# Mutating a nanobody against a dinitrogenase iron-molybdenum cofactor biosynthesis domain-containing protein

Target sequence, from Eubacteriales: MKFRIAMASSNGAEVDLHFGHANEFQIYEIDGEAHHFVESRYTRPCCQHQSHSASRFDKVIELLSDCEAIFVSQIGGGAADYLISKGIRVFEAPYRIDEVLQITLEQGLLDTRERP

Starting nanobody, numbered sequentially along its chain: EVQLQASGGGFVQPGGSLRLSCAASGYSPSYPLMGWFRQAPGKEREFVSAISLLQVGKTYYADSVKGRFTISRDNSKNTVYLQMNSLRAEDTATYYCAPVRSRDDLYNLGKIEYWGQGTQVTVSS

Predicted complex (target, then binder):
């Protein structure tokens, strides 16, 4: 089963961006226990120019519309609740991307068959 | 090495409430879950509730406590809480918090590597 995830990362090595300031996402494709980097995607941070509305979150959702999960260093409760309400899994994982990938795959944290 | 401190236990009448706290230090991403477990005298330790430390909003409950207990987390204090409402005599136990590597380990307690000191909860009429 193939699916995509987005890592908010400025350096390609760590999940280091807060959701509100995230301007760069590293996209990974997951295929069973295997994974590979796909591409980087860029956007304007939601806090620039005083834009904090739900429409700003919708632009990130559209940018990441092929992703089932987003990984950030930190996210506010309102933004997290909104993303979750739109069917996106939200992770706060301020660690190395390779470590985060290993842990989430080994522990089955992204199993799409198990829906609450 | 993760160090754990469970607290908040006490005596309460049936129908009462208690809030347990688990303060953890040395958390590692290798332990994506924090779980509450309990053990009554003469019984095996059992799963009560768990919360993901990675996936926002992901919680787990044993069937026996669903609707009565609520697990939550305070990010600013690295503390996990267990709010226990509508307490019953059968909830009497020593409660432990533990870091957990896998969802499956919630029901395979031999895999739990670290146990903190427990806190006693006694529900008595």

All structures and binding outcomes here come from computation rather than measurement.

## Step 1: p.Leu54Ile

With p.Leu54Ile, the binder is predicted to match the running best, the starting design. This CDR2 residue keeps its backbone hydrogen bond to target Glu92 and trades packing on Ala93 for Phe91, while binder Pro32 gains contact with target Ile103. The similarly sized side chains seem interchangeable, and leucine stays.

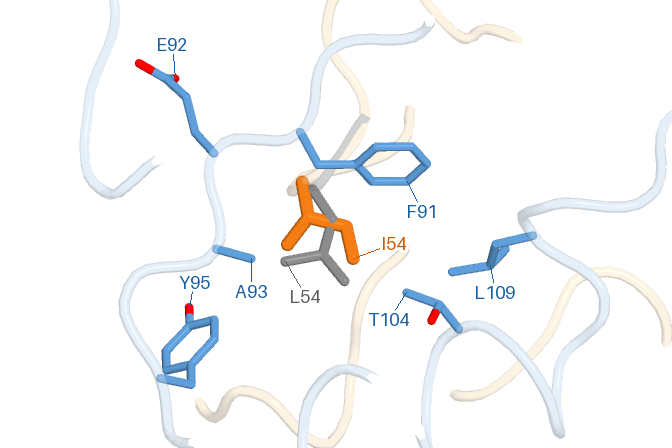
Close-up of p.Leu54Ile near Phe91, Glu92 and Ala93, with the old side chain gray, the new one orange and target residues blue. The close-ups each come from a single predicted structure, whose polar contacts are dashed; only those that persist from model to model count as bonds in the text.

## Step 2: p.Tyr27Pro

The mutation p.Tyr27Pro leaves the predicted hold on the target about as it was. Both residues only graze target Tyr95 from CDR1, so the aromatic ring probably contributes little. Tyrosine is retained.

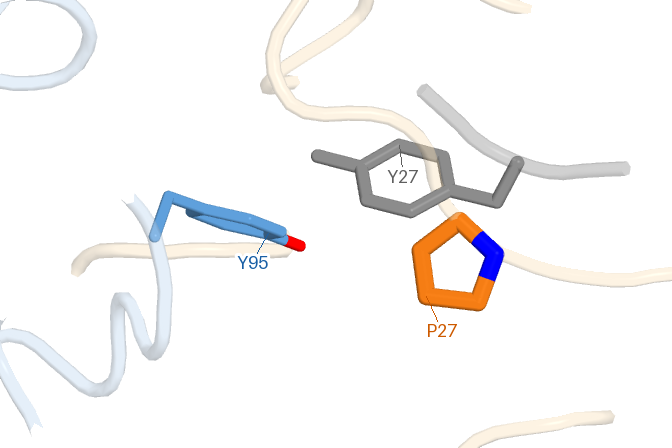
Close-up of p.Tyr27Pro with target Tyr95.

## Step 3: p.Val56Tyr

For the p.Val56Tyr variant, predicted binding strength shrinks. In CDR2, valine packs against target Ile84, Val90 and Glu92, and its backbone hydrogen-bonds to that of Val90. Tyrosine keeps the Val90 interactions and reaches Ala80 but loses Ile84 and Glu92; binder Pro29 also leaves target Glu99. The ring may be too bulky here, and valine stays.

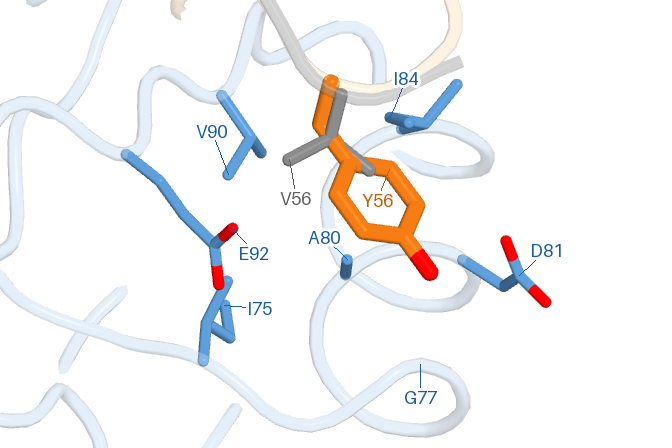
Close-up of p.Val56Tyr among target Ala80, Ile84, Val90 and Glu92.

## Step 4: p.Tyr27Lys

Once p.Tyr27Lys is made, the modelled interaction is essentially preserved. Lysine, too, merely brushes target Tyr95, suggesting a peripheral position that tolerates very different chemistry. The running best is unchanged.

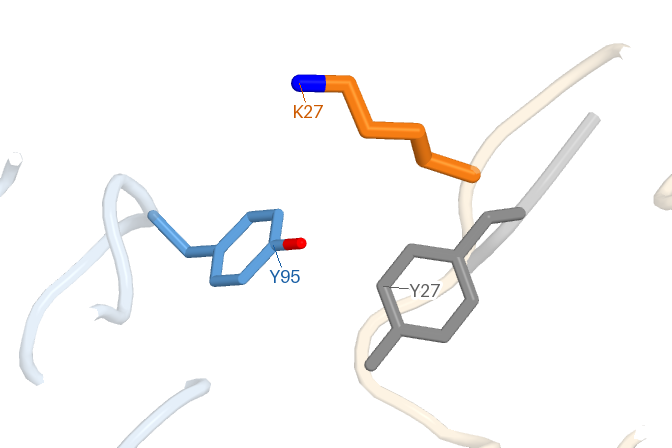
Close-up of p.Tyr27Lys with target Tyr95.

## Step 5: p.Val56His

Placing p.Val56His on the binder sends predicted binding sharply down. Histidine keeps the backbone bond and packs on target Ala80, Ile84 and Val90 but, like tyrosine, loses Glu92. A polar ring may suit this largely hydrophobic patch poorly, though the contacts alone do not explain so large a drop. Valine remains.

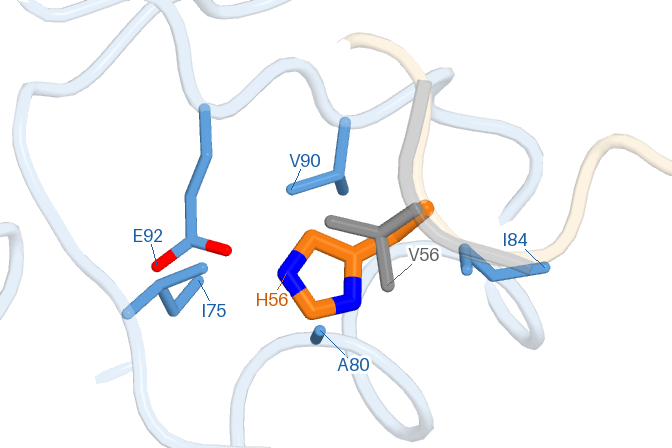
Close-up of p.Val56His among target Ala80, Ile84, Val90 and Glu92.

## Step 6: p.Leu54Gly, p.Val56Ile and p.Lys58His

The binder with p.Leu54Gly, p.Val56Ile and p.Lys58His is expected to bind far less avidly than the running best. It cannot be placed reliably on the target, so its contacts are unknown. Glycine removes the side chain that met target Ala93 and may loosen CDR2, whereas Lys58 had no lasting contact to lose. No single mutation can be blamed, and none is kept.

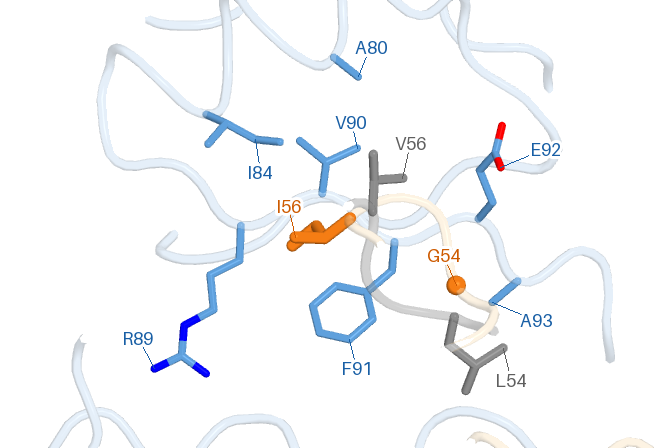
Close-up of p.Val56Ile and p.Leu54Gly laid onto the earlier design's pose, near target Ile84, Val90, Glu92 and Ala93.

## Step 7: p.Leu54Trp

If p.Leu54Trp goes ahead, the running best is predicted to be outperformed. Tryptophan preserves leucine's backbone bond to target Glu92 and packing on Ala93, then extends to Tyr95, Val100, Ile103 and Leu109. Its broad indole ring apparently covers hydrophobic surface that neither leucine nor isoleucine reaches. This variant becomes the running best.

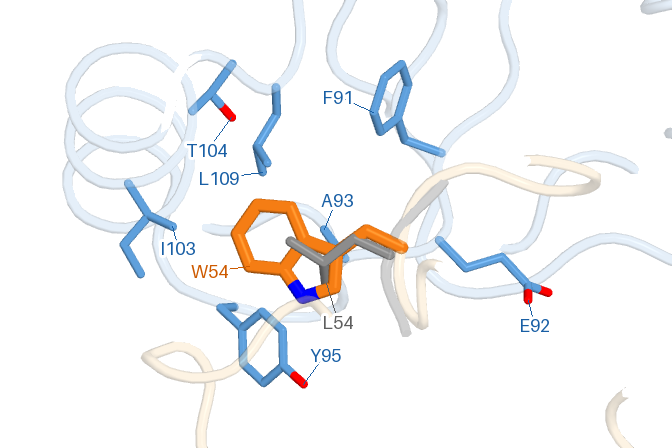
Close-up of p.Leu54Trp with target Glu92, Ala93, Tyr95, Ile103 and Leu109.

## Step 8: p.Pro29Gly, p.Arg101Asn and p.Ser102Arg

Together, p.Pro29Gly, p.Arg101Asn and p.Ser102Arg leave the predicted hold looser. In CDR1, glycine gives up proline's packing on target Tyr95. In CDR3, position 101 still only skims target Gln107, while Arg102 adds a backbone hydrogen bond to it. Binder Ser30 also bonds to target Glu99. Losing proline's packing and rigidity may outweigh these additions, but the effects are inseparable. The set is dropped.

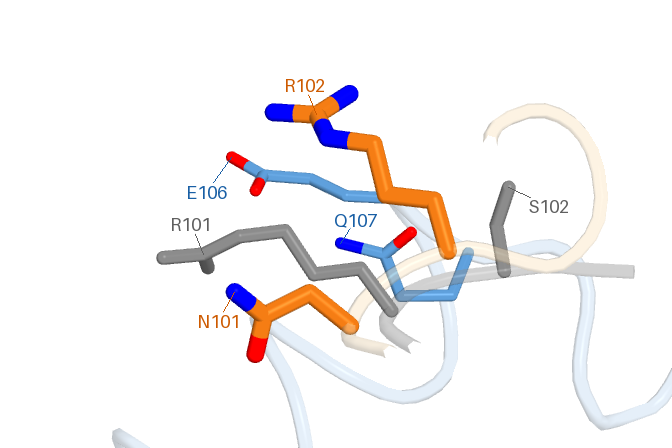
Close-up of p.Ser102Arg and p.Arg101Asn near target Glu106 and Gln107.

## Step 9: p.Leu53Asp, p.Trp54Phe and p.Val56Ile

For the variant with p.Leu53Asp, p.Trp54Phe and p.Val56Ile, computed binding strength falls steeply. Phe54 packs on target Phe91 and Tyr95 but misses Ala93, Val100, Ile103 and Leu109, while Ile56 keeps valine's partners. Asp53 puts a negative charge near target Glu92, which loses its salt bridge to binder Lys77; binder Pro32 gains target Gln107. Reduced packing and charge repulsion may both contribute. Nothing is carried forward.

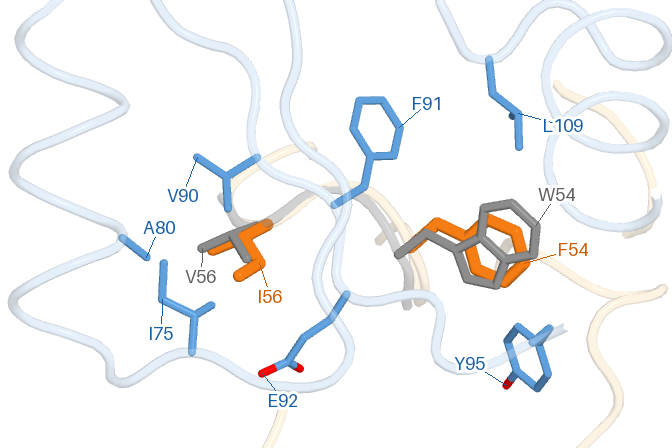
Close-up of p.Trp54Phe and p.Val56Ile with target Ala80, Val90, Phe91, Glu92 and Tyr95.

## Step 10: p.Leu53Asn, p.Trp54Asp and p.Arg101Asn

Once p.Leu53Asn, p.Trp54Asp and p.Arg101Asn are made, the predicted interaction is severely undermined. No dependable binding arrangement emerges. Leu53 and Arg101 had only glancing contacts, so replacing the indole with a small, charged group beside hydrophobic target residues is the likeliest cause, though it is not isolated. The running best stands.

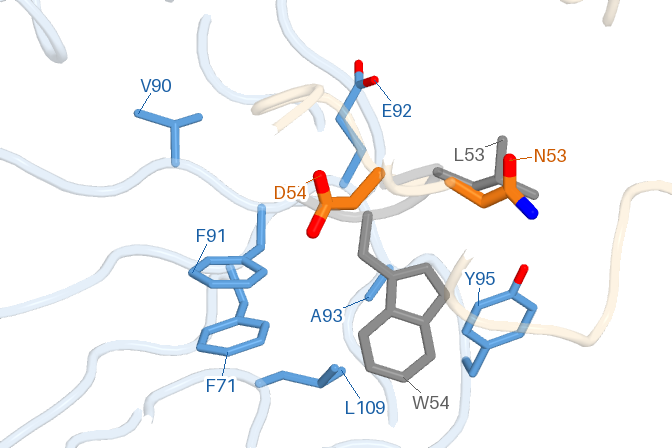
Close-up of p.Trp54Asp and p.Leu53Asn laid onto the earlier design's pose, near target Glu92, Ala93, Tyr95 and Leu109.

## Step 11: p.Pro29Arg, p.Val56Arg and p.Arg101Glu

With p.Pro29Arg, p.Val56Arg and p.Arg101Glu on the binder, predicted binding is far below the running best. The position of the binder on the target is again uncertain. Long, charged arginines replace compact residues that packed on target Tyr95 and around Ile84, a plausible mismatch, though the charge reversal at 101 may also matter. All are discarded.

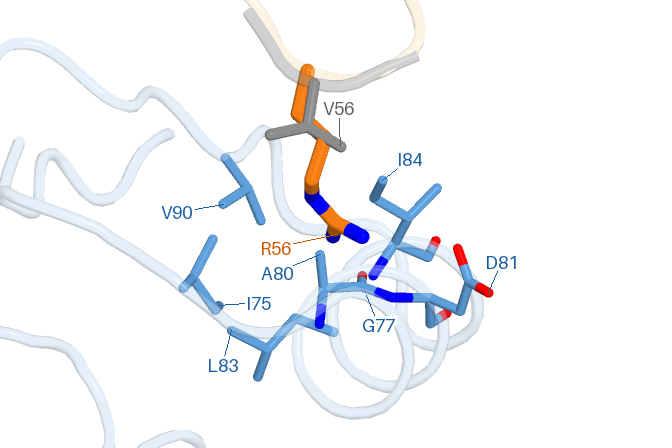
Close-up of p.Val56Arg laid onto the earlier design's pose, near target Ala80, Ile84 and Val90.

## Step 12: p.Ser102Glu

The binder with p.Ser102Glu is expected to bind about as avidly as the running best. Glutamate loses serine's packing on target Gln107. Elsewhere, binder Arg73 replaces Lys77 as the salt-bridge partner of target Glu92, and binder Arg103 pairs with target Glu114. These shifts may balance out, and serine stays.

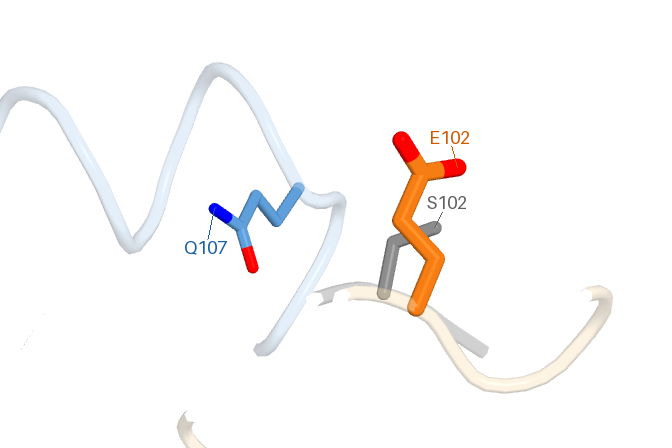
Close-up of p.Ser102Glu with target Gln107.

## Step 13: p.Gln55Glu

If p.Gln55Glu is introduced, the variant is predicted to surpass the running best. Glutamate has nearly the shape of glutamine and keeps this CDR2 position packed on target Phe91, while its negative charge adds a salt bridge to Arg89. Gaining that ion pair without losing packing probably explains the improvement. This is the new running best.

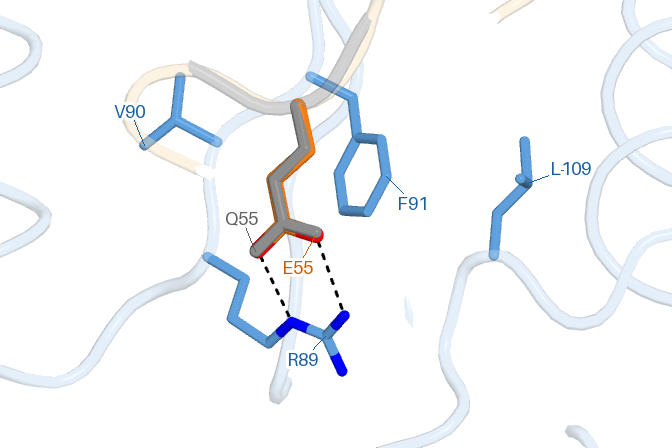
Close-up of p.Gln55Glu with target Arg89 and Phe91.

## Step 14: p.Ser28Ile

The mutation p.Ser28Ile loosens the predicted hold on the target. Neither residue makes lasting contact from this CDR1 position, so the contacts offer no explanation; an effect on loop shape is possible. Serine is retained.

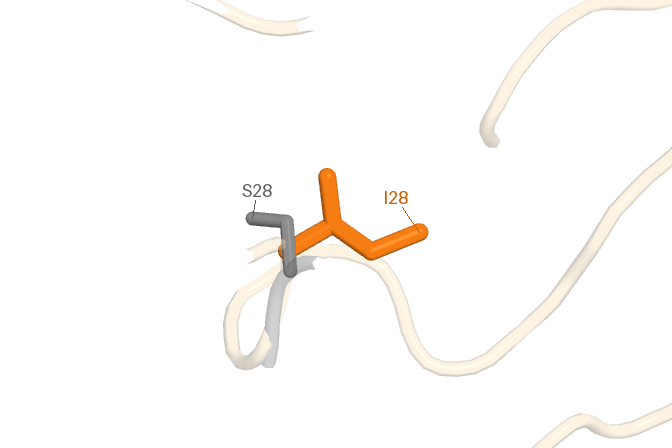
Close-up of p.Ser28Ile, with no target residue near enough to be drawn.

## Step 15: p.Val100Ala, p.Ser102Asn and p.Asp104Arg

For the variant with p.Val100Ala, p.Ser102Asn and p.Asp104Arg, predicted binding strength grows. Within CDR3, Asn102 keeps serine's packing on target Gln107 and adds a hydrogen bond, a natural pairing for amides. Arg104 grazes target Glu106 and Gln107, where aspartate grazed Pro116, and may complement the charge of Glu106. Binder position 100 has no stable contact before or after. Credit cannot be divided, and the whole set enters the running best.

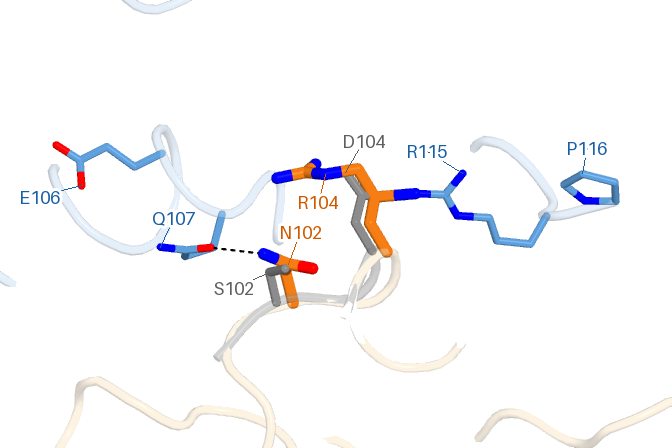
Close-up of p.Asp104Arg and p.Ser102Asn near target Glu106, Gln107 and Pro116.

## Step 16: p.Trp54Phe

Once p.Trp54Phe is made on its own, the modelled interaction is weakened. Phenylalanine keeps the backbone bond to target Glu92 and packs on Ala93, Tyr95 and Leu109, but falls short of Val100 and Ile103 in the helix. Binder Val56 also loses target Ala80. The reach of the larger ring seems to matter, and tryptophan stays.

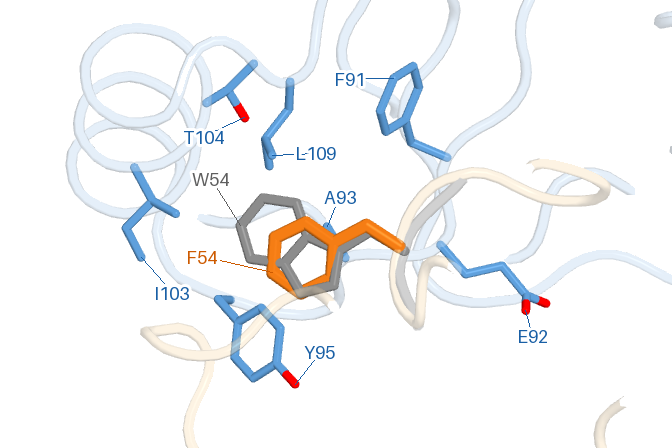
Close-up of p.Trp54Phe with target Ala93, Tyr95, Ile103 and Leu109.

## Step 17: p.Pro32Lys

Placing p.Pro32Lys on the binder brings predicted binding far down. Like proline, lysine packs on target Leu109 from CDR1. It also packs against and hydrogen-bonds to Gln107, which binder Asn102 no longer contacts. Competition for that partner and lost loop rigidity may both contribute. Proline is kept.

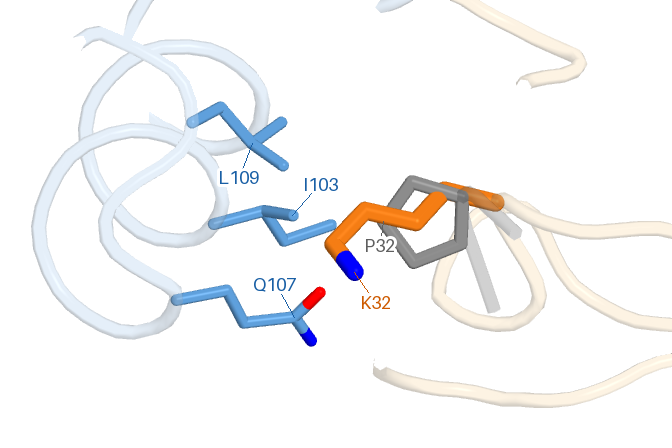
Close-up of p.Pro32Lys with target Ile103, Gln107 and Leu109.

## The resulting design

The best design overall comes from step 15 and carries p.Leu54Trp, p.Gln55Glu, p.Val100Ala, p.Ser102Asn and p.Asp104Arg. It is predicted to bind far better than the starting nanobody, with a confidently modelled interface.

Final sequence: EVQLQASGGGFVQPGGSLRLSCAASGYSPSYPLMGWFRQAPGKEREFVSAISLWEVGKTYYADSVKGRFTISRDNSKNTVYLQMNSLRAEDTATYYCAPARNRRDLYNLGKIEYWGQGTQVTVSS

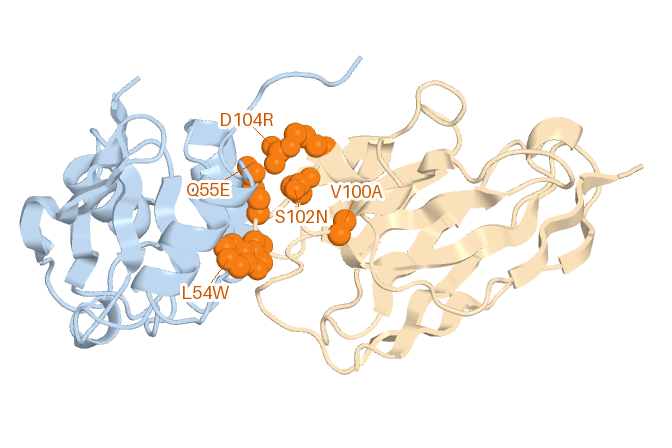
The whole final complex, with the target pale blue, the binder pale orange and side chains that differ from the start as orange spheres.

## What this target wants from a binder

The predictions favor a CDR2 whose backbone hydrogen-bonds to the target strand at Val90 and Glu92. Binder position 54 does best with tryptophan, large enough to span target Ala93, Tyr95, Val100, Ile103 and Leu109. Position 55 favors an acidic residue facing target Arg89, and position 56 a compact hydrophobic one, valine, against Ala80, Ile84 and Val90.

Around this core, the models favor keeping binder Pro29 on target Tyr95 and Pro32 on Leu109. Binder Lys77 pairs with target Glu92, and Arg103 meets Arg113 and Glu114. Asn102 bonds to target Gln107, though its benefit is predicted only in company with Ala100 and Arg104. Binder position 27 is tolerant.

The predictions disfavor retreating from tryptophan at 54, rings at 56, lysine at 32 and isoleucine at 28. Charged residues at 29, 53, 54 or 56 also fare badly, although they appear only in combined mutations.